# Nanobody mutations against a DUF5348 domain-containing protein

Target, a DUF5348 domain-containing protein from Bacillales: MTIYQEMIYDDDSDRWIVDFNGRFYGLHCGETFELAIGKTAIPCRIELDSVWYIVLQGIRFNLRKQDTYRIII

Starting nanobody (numbered sequentially along the chain): QVQLQESGGGLVQAGGSLRLSCVASGRNLSELFNVWFRQAPGKERKFVAAIYGGGTNYAESVKGRFTISRDNAKNTVHLQMNSLKPEDTAVYYCHSLDFSRYADYWGKGTQVTVSS

Here is the predicted structure of the unmutated complex.
Amino acid sequence: MTIYQEMIYDDDSDRWIVDFNGRFYGLHCGETFELAIGKTAIPCRIELDSVWYIVLQGIRFNLRKQDTYRIII
Amino acid sequence: QVQLQESGGGLVQAGGSLRLSCVASGRNLSELFNVWFRQAPGKERKFVAAIYGGGTNYAESVKGRFTISRDNAKNTVHLQMNSLKPEDTAVYYCHSLDFSRYADYWGKGTQVTVSS
Repeated sequence: MTIYQEMIYDDDSDRWIVDFNGRFYGLHCGETFELAIGKTAIPCRIELDSVWYIVLQGIRFNLRKQDTYRIII
Repeated sequence: QVQLQESGGGLVQAGGSLRLSCVASGRNLSELFNVWFRQAPGKERKFVAAIYGGGTNYAESVKGRFTISRDNAKNTVHLQMNSLKPEDTAVYYCHSLDFSRYADYWGKGTQVTVSS
């Protein structure tokens, strides 16, 4: 049973996108969600400067374009 | 398998200092997002401090009194706690986020008790 959404990088739009039952949503700078890592879901905010990153516990983590991240949005 | 072990807790008078350590095995802490949490009896775990790469962050209640640091040679994260108050009494937990394995790890905790 899946209770998370997957966030993937879309090269064509230069955005991180989420699939909501076949409708793709592009994340905007300043949006908040929870990042799921292991057994923990952590509040974060997505931003863009030279690269896409999230602010997680007040610290920057650069998103890796090749990775799929599980989120709660 | 990754294990985290905290140490350095104990009983201290208000105004005193303690230095907590979290030693890791199975992964390099320099690659992990490292957090200290604390939990007072009957309360939820609360964020204390985090370190990742060159960045640090602190809960407002501990800013200026606590310092998080990492010793890569010893694979250890420290929490230097100065000007301790009775309100700092809690079990302190080391927590690490592993973005390469999409996993998180918790230590068993170390008790800090600050007497008035």

All structures and binding outcomes here were predicted by computation, and none was measured.

## 1. D98E and A103V

Predicted affinity fell sharply for this CDR3 mutant. Before and after mutation, binder position 98 only grazed target Ile37, and position 103 only grazed Ile37 and Gly38. Those contacts did not explain the loss. A longer acid or a β-branched valine might have disturbed the loop's shape, but the two effects could not be separated. The starting design remained the parent.

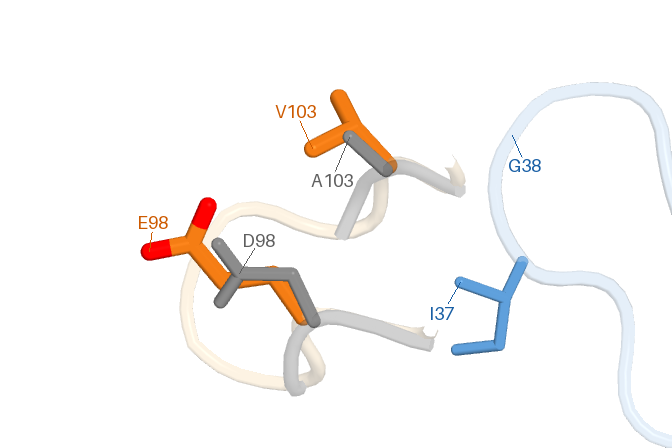
D98E and A103V are shown near target Ile37 and Gly38, with old side chains gray, new ones orange and target residues blue. Only one of the repeated predictions is pictured each time, with dashes for its possible hydrogen bonds; some don't hold up in repeat predictions, and the text doesn't count them.

## 2. N57G and A103Q

The modelled interface deteriorated, and the parent was kept. In CDR2, Asn57 had hydrogen-bonded to the backbone of target Gln57 and rested against Gln57, Gly58 and Ile59. Glycine, with no side chain, kept only faint contact. Binder Gln103 stayed peripheral, while binder His95 gained a hydrogen bond to target Thr40. Losing the asparagine's amide was the likelier cause.

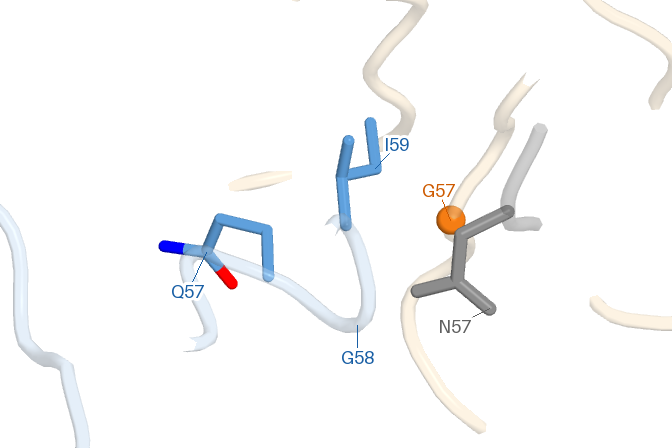
N57G is shown beside target Gln57, Gly58 and Ile59.

## 3. T56I and A103E

This pair brought a predicted gain and became the parent. Ile56 in CDR2 brushed target Ile59 as lightly as threonine had, and Glu103 in CDR3 stayed at the fringe of target Ile37 and Gly38. The contacts offered no explanation, and neither mutation could be credited alone.

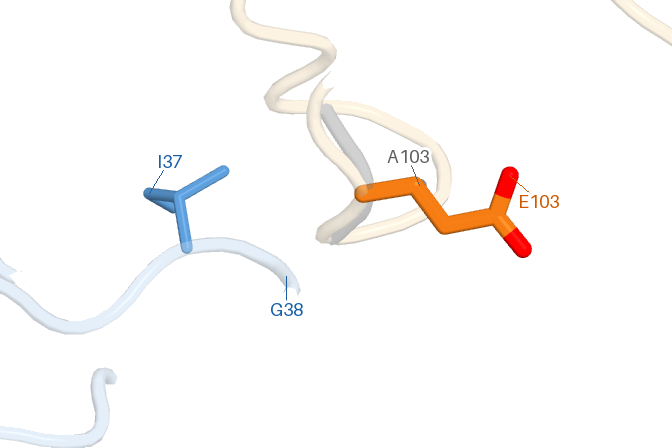
A103E is shown near target Ile37 and Gly38.

## 4. F33Y and D104E

The predicted loss was large, and the mutant had no reliable binding pose. In the parent, Phe33 of CDR1 lay against target Leu56, Gln57 and Ile59, while Asp104 of CDR3 hydrogen-bonded to Thr40 and the Lys39 backbone. Either an added hydroxyl beside hydrophobic residues or a longer acid could have upset the fit. Both mutations were dropped.

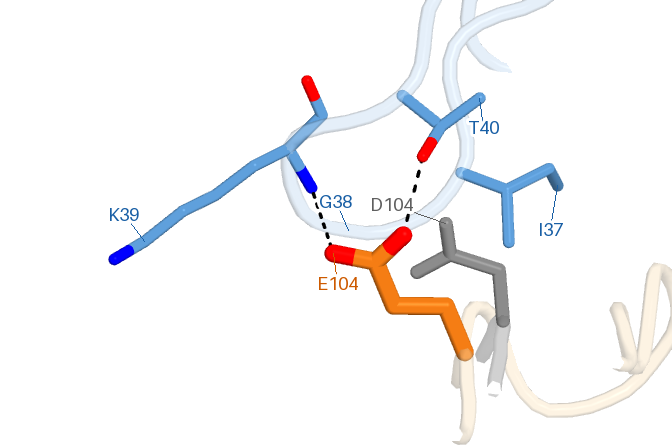
D104E is shown with target Ile37, Gly38, Lys39 and Thr40.

## 5. I56T and D104E

Predicted affinity fell steeply, leaving mutant 3 as the parent. The restored Thr56 still skimmed target Ile59, and Glu104 kept the hydrogen bonds to target Lys39 and Thr40. Elsewhere, binder Tyr102 reached target Arg70, but binder Tyr52 lost Ile59 and binder Phe99 lost its backbone hydrogen bond to Arg64.

D104E was common to this loss and the previous one. Perhaps glutamate's extra methylene preserved the local bonds only by shifting the rest of the binder.

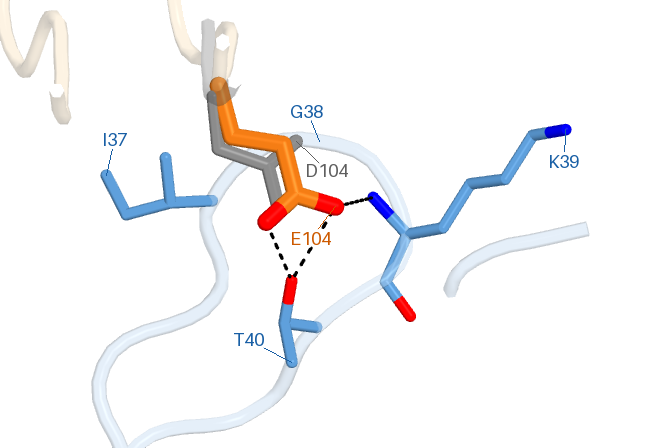
D104E is shown alongside target residues Ile37 to Thr40.

## 6. L97Y and F99W

The modelled interface deteriorated badly, with no dependable pose, so the parent stayed. These CDR3 positions had covered a hydrophobic patch on the target's strands: Leu97 met Ile37 and Ile42, and Phe99 met Leu35, Ile37, Leu56 and Phe61. Enlarging both side chains at once may have overfilled the space.

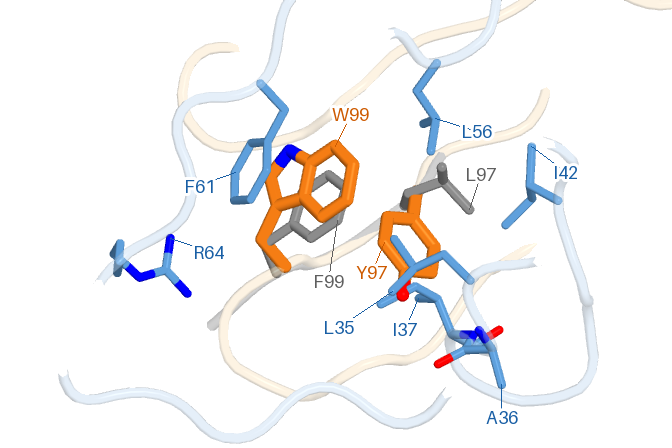
L97Y and F99W are laid onto the parent's pose near target Leu35, Ile37, Ile42, Leu56 and Phe61.

## 7. G55N and F99P

A predicted loss followed, and neither mutation was retained. Binder Pro99 still touched target Leu35 and Phe61, but gave up Ile37, Leu56 and the backbone hydrogen bond to Arg64. Proline is short and lacks a backbone NH, so it was probably a poor substitute. Binder Asp104 also lost its bond to target Lys39, and binder Phe33 traded Gln57 for Phe61.

New contacts did not compensate. Asn55 in CDR2 settled against target Ile59, binder Ser100 hydrogen-bonded to Arg64, and binder Tyr102 reached Arg70.

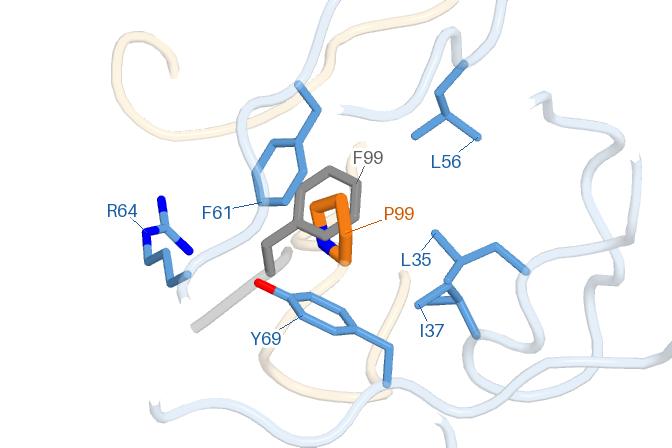
F99P is shown with target Leu35, Ile37, Leu56, Phe61, Arg64 and Tyr69.

## 8. F99M and Y102F

Predicted affinity rose, and this CDR3 mutant became the parent. Met99 kept phenylalanine's contacts with target Leu35, Ile37, Leu56 and Phe61, and its backbone bond to Arg64. An aromatic ring was evidently unnecessary, and a flexible hydrophobic chain may have fitted more easily.

Binder Phe102 retained the main-chain hydrogen bond with target Gly38 and the contact with Tyr69. Lacking the hydroxyl, it leaned against Asp67 where tyrosine had hydrogen-bonded. Binder Asn57 lost contact with target Ile59. The gain could be assigned only to the pair.

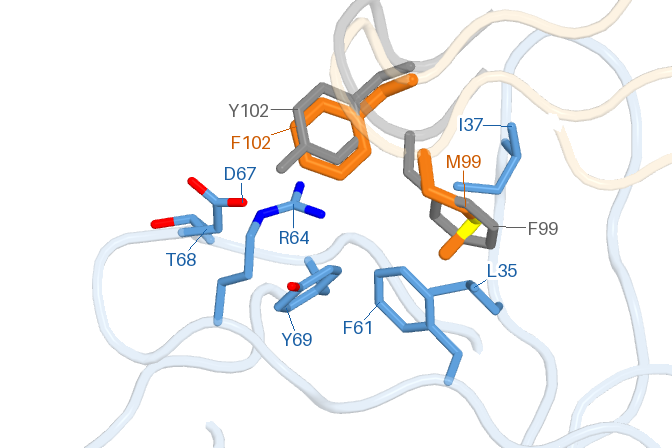
F99M and Y102F are shown with target Leu35, Ile37, Phe61, Arg64, Asp67 and Tyr69.

## 9. Y52F and E103D

Predicted affinity was essentially unchanged, and the parent was kept. Phe52 in CDR2 covered target Ile59 and Phe61 just as tyrosine had, suggesting that the hydroxyl contributed little. Binder Asp103 remained at the margin of target Ile37 and Gly38.

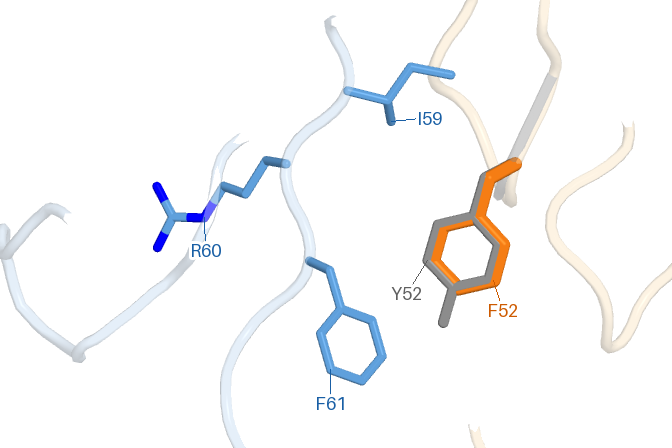
Y52F is shown beside target Ile59, Arg60 and Phe61.

## 10. F33W and Y52I

This mutant suffered a large predicted loss, yielded no trustworthy pose and was discarded. Binder Phe33 and Tyr52 had both pressed against target Ile59, with Phe33 also reaching Leu56 and Gln57, and Tyr52 reaching Phe61. Tryptophan may have crowded that surface, or isoleucine may have failed to replace a flat ring.

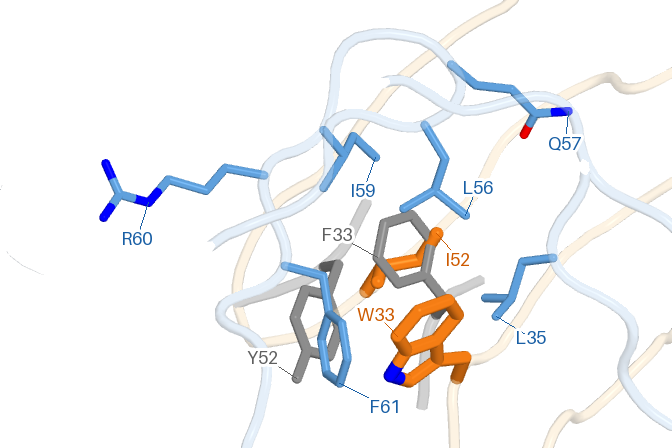
F33W and Y52I are shown with target Leu35, Leu56, Gln57, Ile59, Arg60 and Phe61.

## 11. L97I and S100F

The modelled interface improved, and both CDR3 mutations were carried forward. Ile97 kept leucine's contacts with target Ile37 and Ile42. Where Ser100 had only brushed target Arg64, Phe100 lay against both Arg64 and Phe61, as suits a ring beside arginine and another aromatic.

Binder Phe33 also moved from target Gln57 to Phe61, and binder Val35 picked up Gln57. Binder Met99 lost Leu56 and its backbone bond to Arg64. The new ring was a plausible source of the gain, though it was not tested alone.

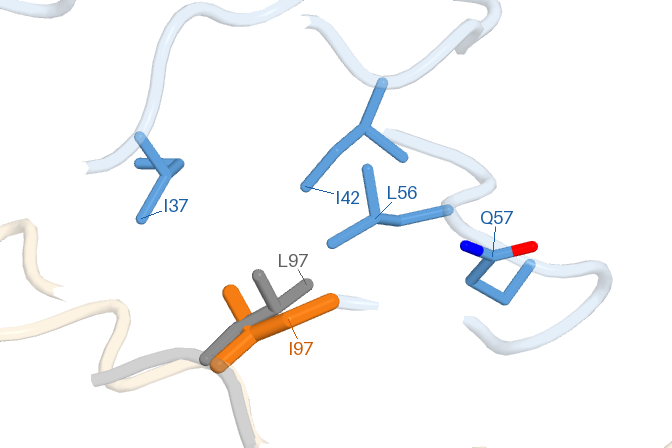
L97I is shown with target Ile37, Ile42, Leu56 and Gln57.

## 12. F33Y and G55E

Predicted affinity held about level, so mutant 11 remained the parent. Binder Tyr33 kept target Leu56, Ile59 and Phe61 and added hydrogen bonds to the backbone of Ile59 and Arg60. Binder Glu55 made closer contact with Ile59. Binder Met99 recovered Leu56 and its Arg64 bond, while binder Asn57 no longer nestled against target Gln57.

The new hydrogen bonds may only have repaid the cost of removing polar groups from water. Tyrosine's tolerance here also pointed toward D104E as the problem in mutant 4.

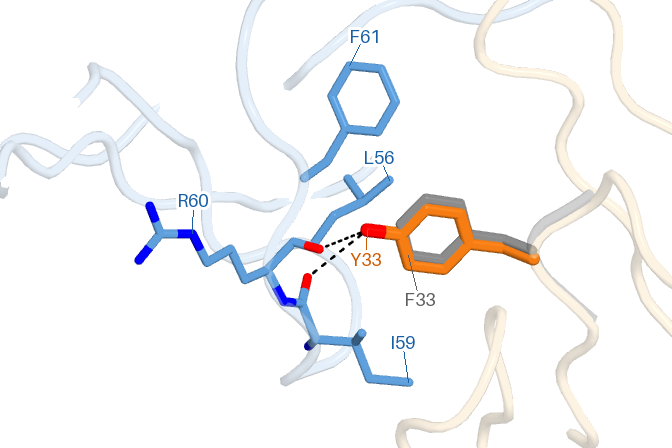
F33Y is shown beside target Leu56, Ile59, Arg60 and Phe61.

## 13. M99W and F102Y

Predicted affinity dropped heavily, no credible pose emerged, and the parent stayed. Binder Met99 had fitted against target Leu35, Ile37 and Phe61, and binder Phe102 against Ile37, Asp67 and Tyr69. Earlier parents had carried Tyr102, whereas Trp99 had also appeared in mutant 6, so tryptophan's bulk was the stronger suspect.

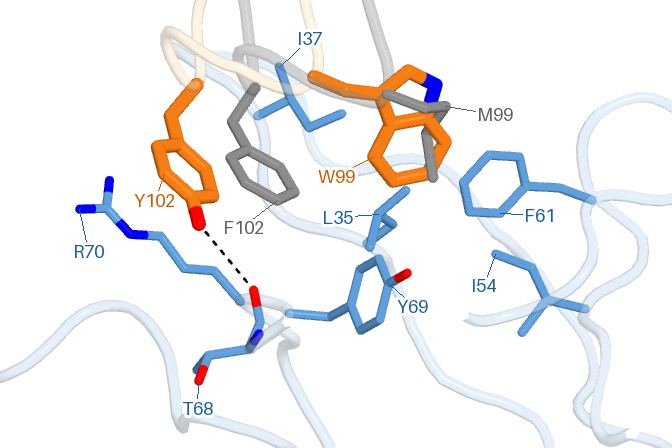
M99W and F102Y are shown with target Leu35, Ile37, Ile54, Phe61 and Tyr69.

## 14. I97N and E103D

A large predicted loss left this mutant without a convincing pose, and it was set aside. The peripheral E103D had been tolerated in mutant 9, which implicated I97N. Binder Ile97 had sat against target Ile37 and Ile42, whose hydrocarbon side chains could offer asparagine's amide no hydrogen-bond partner.

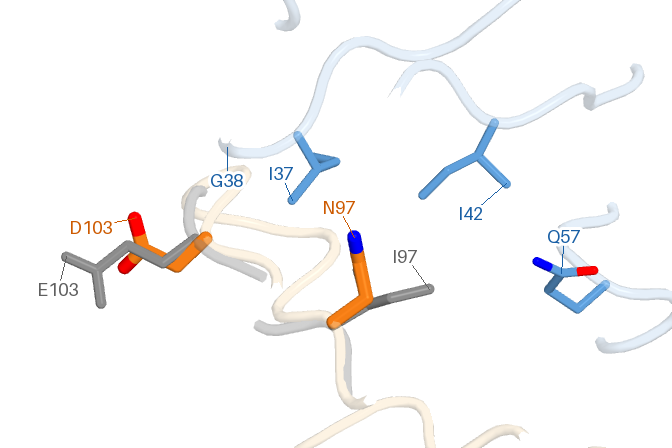
I97N and E103D are laid onto the parent's pose near target Ile37, Gly38, Ile42 and Gln57.

## 15. I51V and F100H

The modelled interface was about as good as the parent's, which was retained. Position 51 in CDR2 only skirted target Ile59 with either residue. Binder His100 kept target Arg64 but lost Phe61, while binder Met99 regained its backbone bond to Arg64 and reached Tyr69. Those changes may have balanced out.

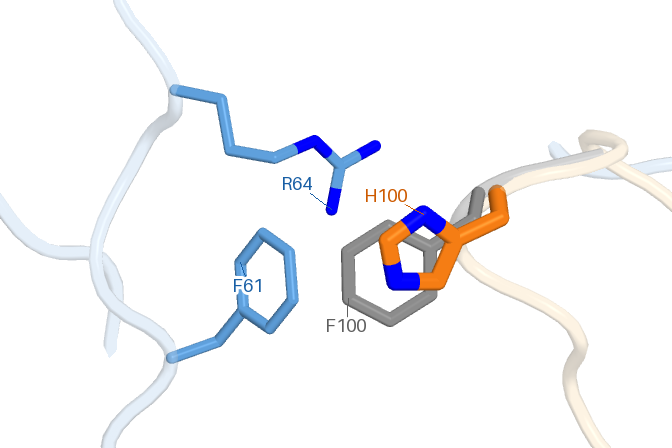
F100H is shown beside target Phe61 and Arg64.

## 16. M99Y and D104H

The modelled interface deteriorated severely, with no reliable pose, and both mutations were dropped. Binder Tyr99 would have brought a hydroxyl toward the hydrophobic target residues Leu35, Ile37 and Phe61. Binder His104 replaced the compact carboxylate that had hydrogen-bonded to target Thr40 and the Lys39 backbone. Either could have been responsible.

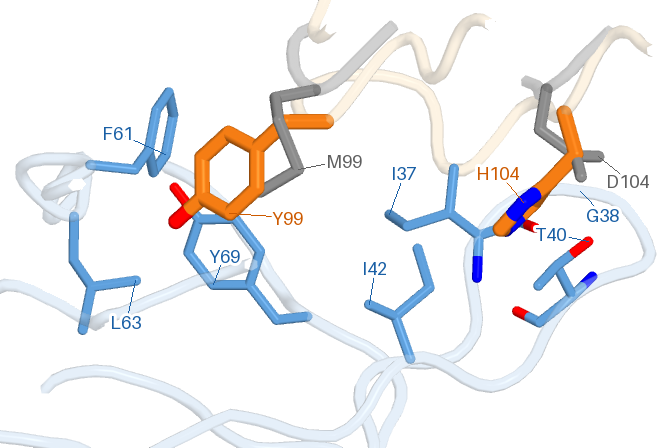
M99Y and D104H are laid onto the parent's pose near target Ile37, Gly38, Thr40, Phe61 and Tyr69.

## 17. F102V and D104H

Predicted affinity fell far below the parent's, and the pose was too uncertain to interpret. Binder Val102 was probably too short to span target Ile37, Asp67 and Tyr69 as phenylalanine had. Binder His104 again removed the aspartate that had bonded to target Lys39 and Thr40. Neither mutation was isolated or kept.

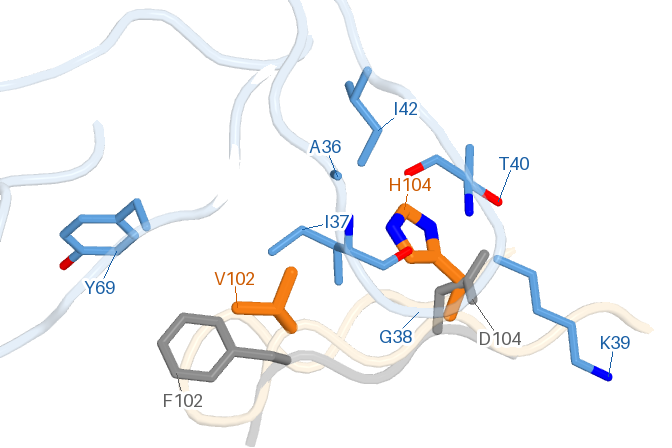
F102V and D104H are laid onto the parent's pose near target Ile37, Gly38, Lys39, Thr40 and Tyr69.

## The final design and what the target wants

Mutant 11 was the best design overall, carrying T56I, L97I, F99M, S100F, Y102F and A103E. Its predicted affinity was far above the starting design's, and its interface was modelled with confidence.

Final sequence: QVQLQESGGGLVQAGGSLRLSCVASGRNLSELFNVWFRQAPGKERKFVAAIYGGGINYAESVKGRFTISRDNAKNTVHLQMNSLKPEDTAVYYCHSIDMFRFEDYWGKGTQVTVSS

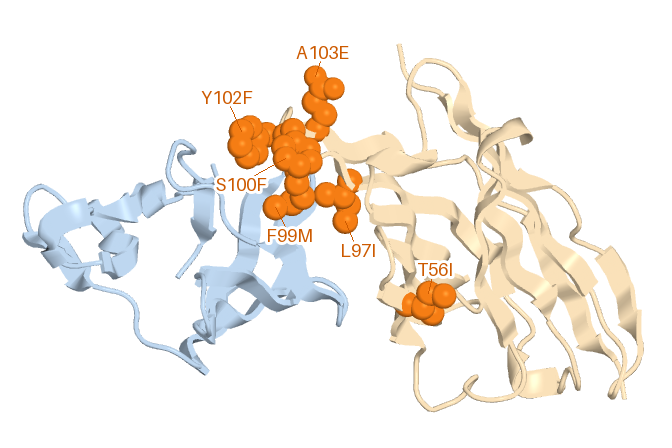
The final complex is shown with the target pale blue, the binder pale orange and side chains that differ from the start as orange spheres.

The predictions favored well-fitted hydrophobic side chains in CDR3: isoleucine or leucine at 97 against target Ile37 and Ile42, and methionine or phenylalanine at 99 against Leu35, Ile37 and Phe61. Rings suited binder position 100 (phenylalanine or histidine) beside target Arg64, and 102 (phenylalanine or tyrosine) beside Asp67 and Tyr69. In CDR1 and CDR2, phenylalanine or tyrosine at 33 and 52 covered target Ile59 and Phe61.

The favored polar anchors were binder Asn57 on the target Gln57 backbone, the main chain of binder 102 on Gly38, and binder Asp104 on Lys39 and Thr40. Binder Val35 and Phe47 against target Gln57, and His95 and Trp106 at Thr40, completed the interface but were never varied.

The predictions argued against replacing binder Asp104 or Asn57, putting asparagine or tyrosine at 97, or putting tryptophan, tyrosine or proline at 99. Tryptophan at 33, loss of the ring at 52 or 102, and D98E with A103V also accompanied large predicted losses. Since mutations always came in pairs, the warnings against changing Asp104 and introducing Trp99, which recurred with different partners, were the best supported.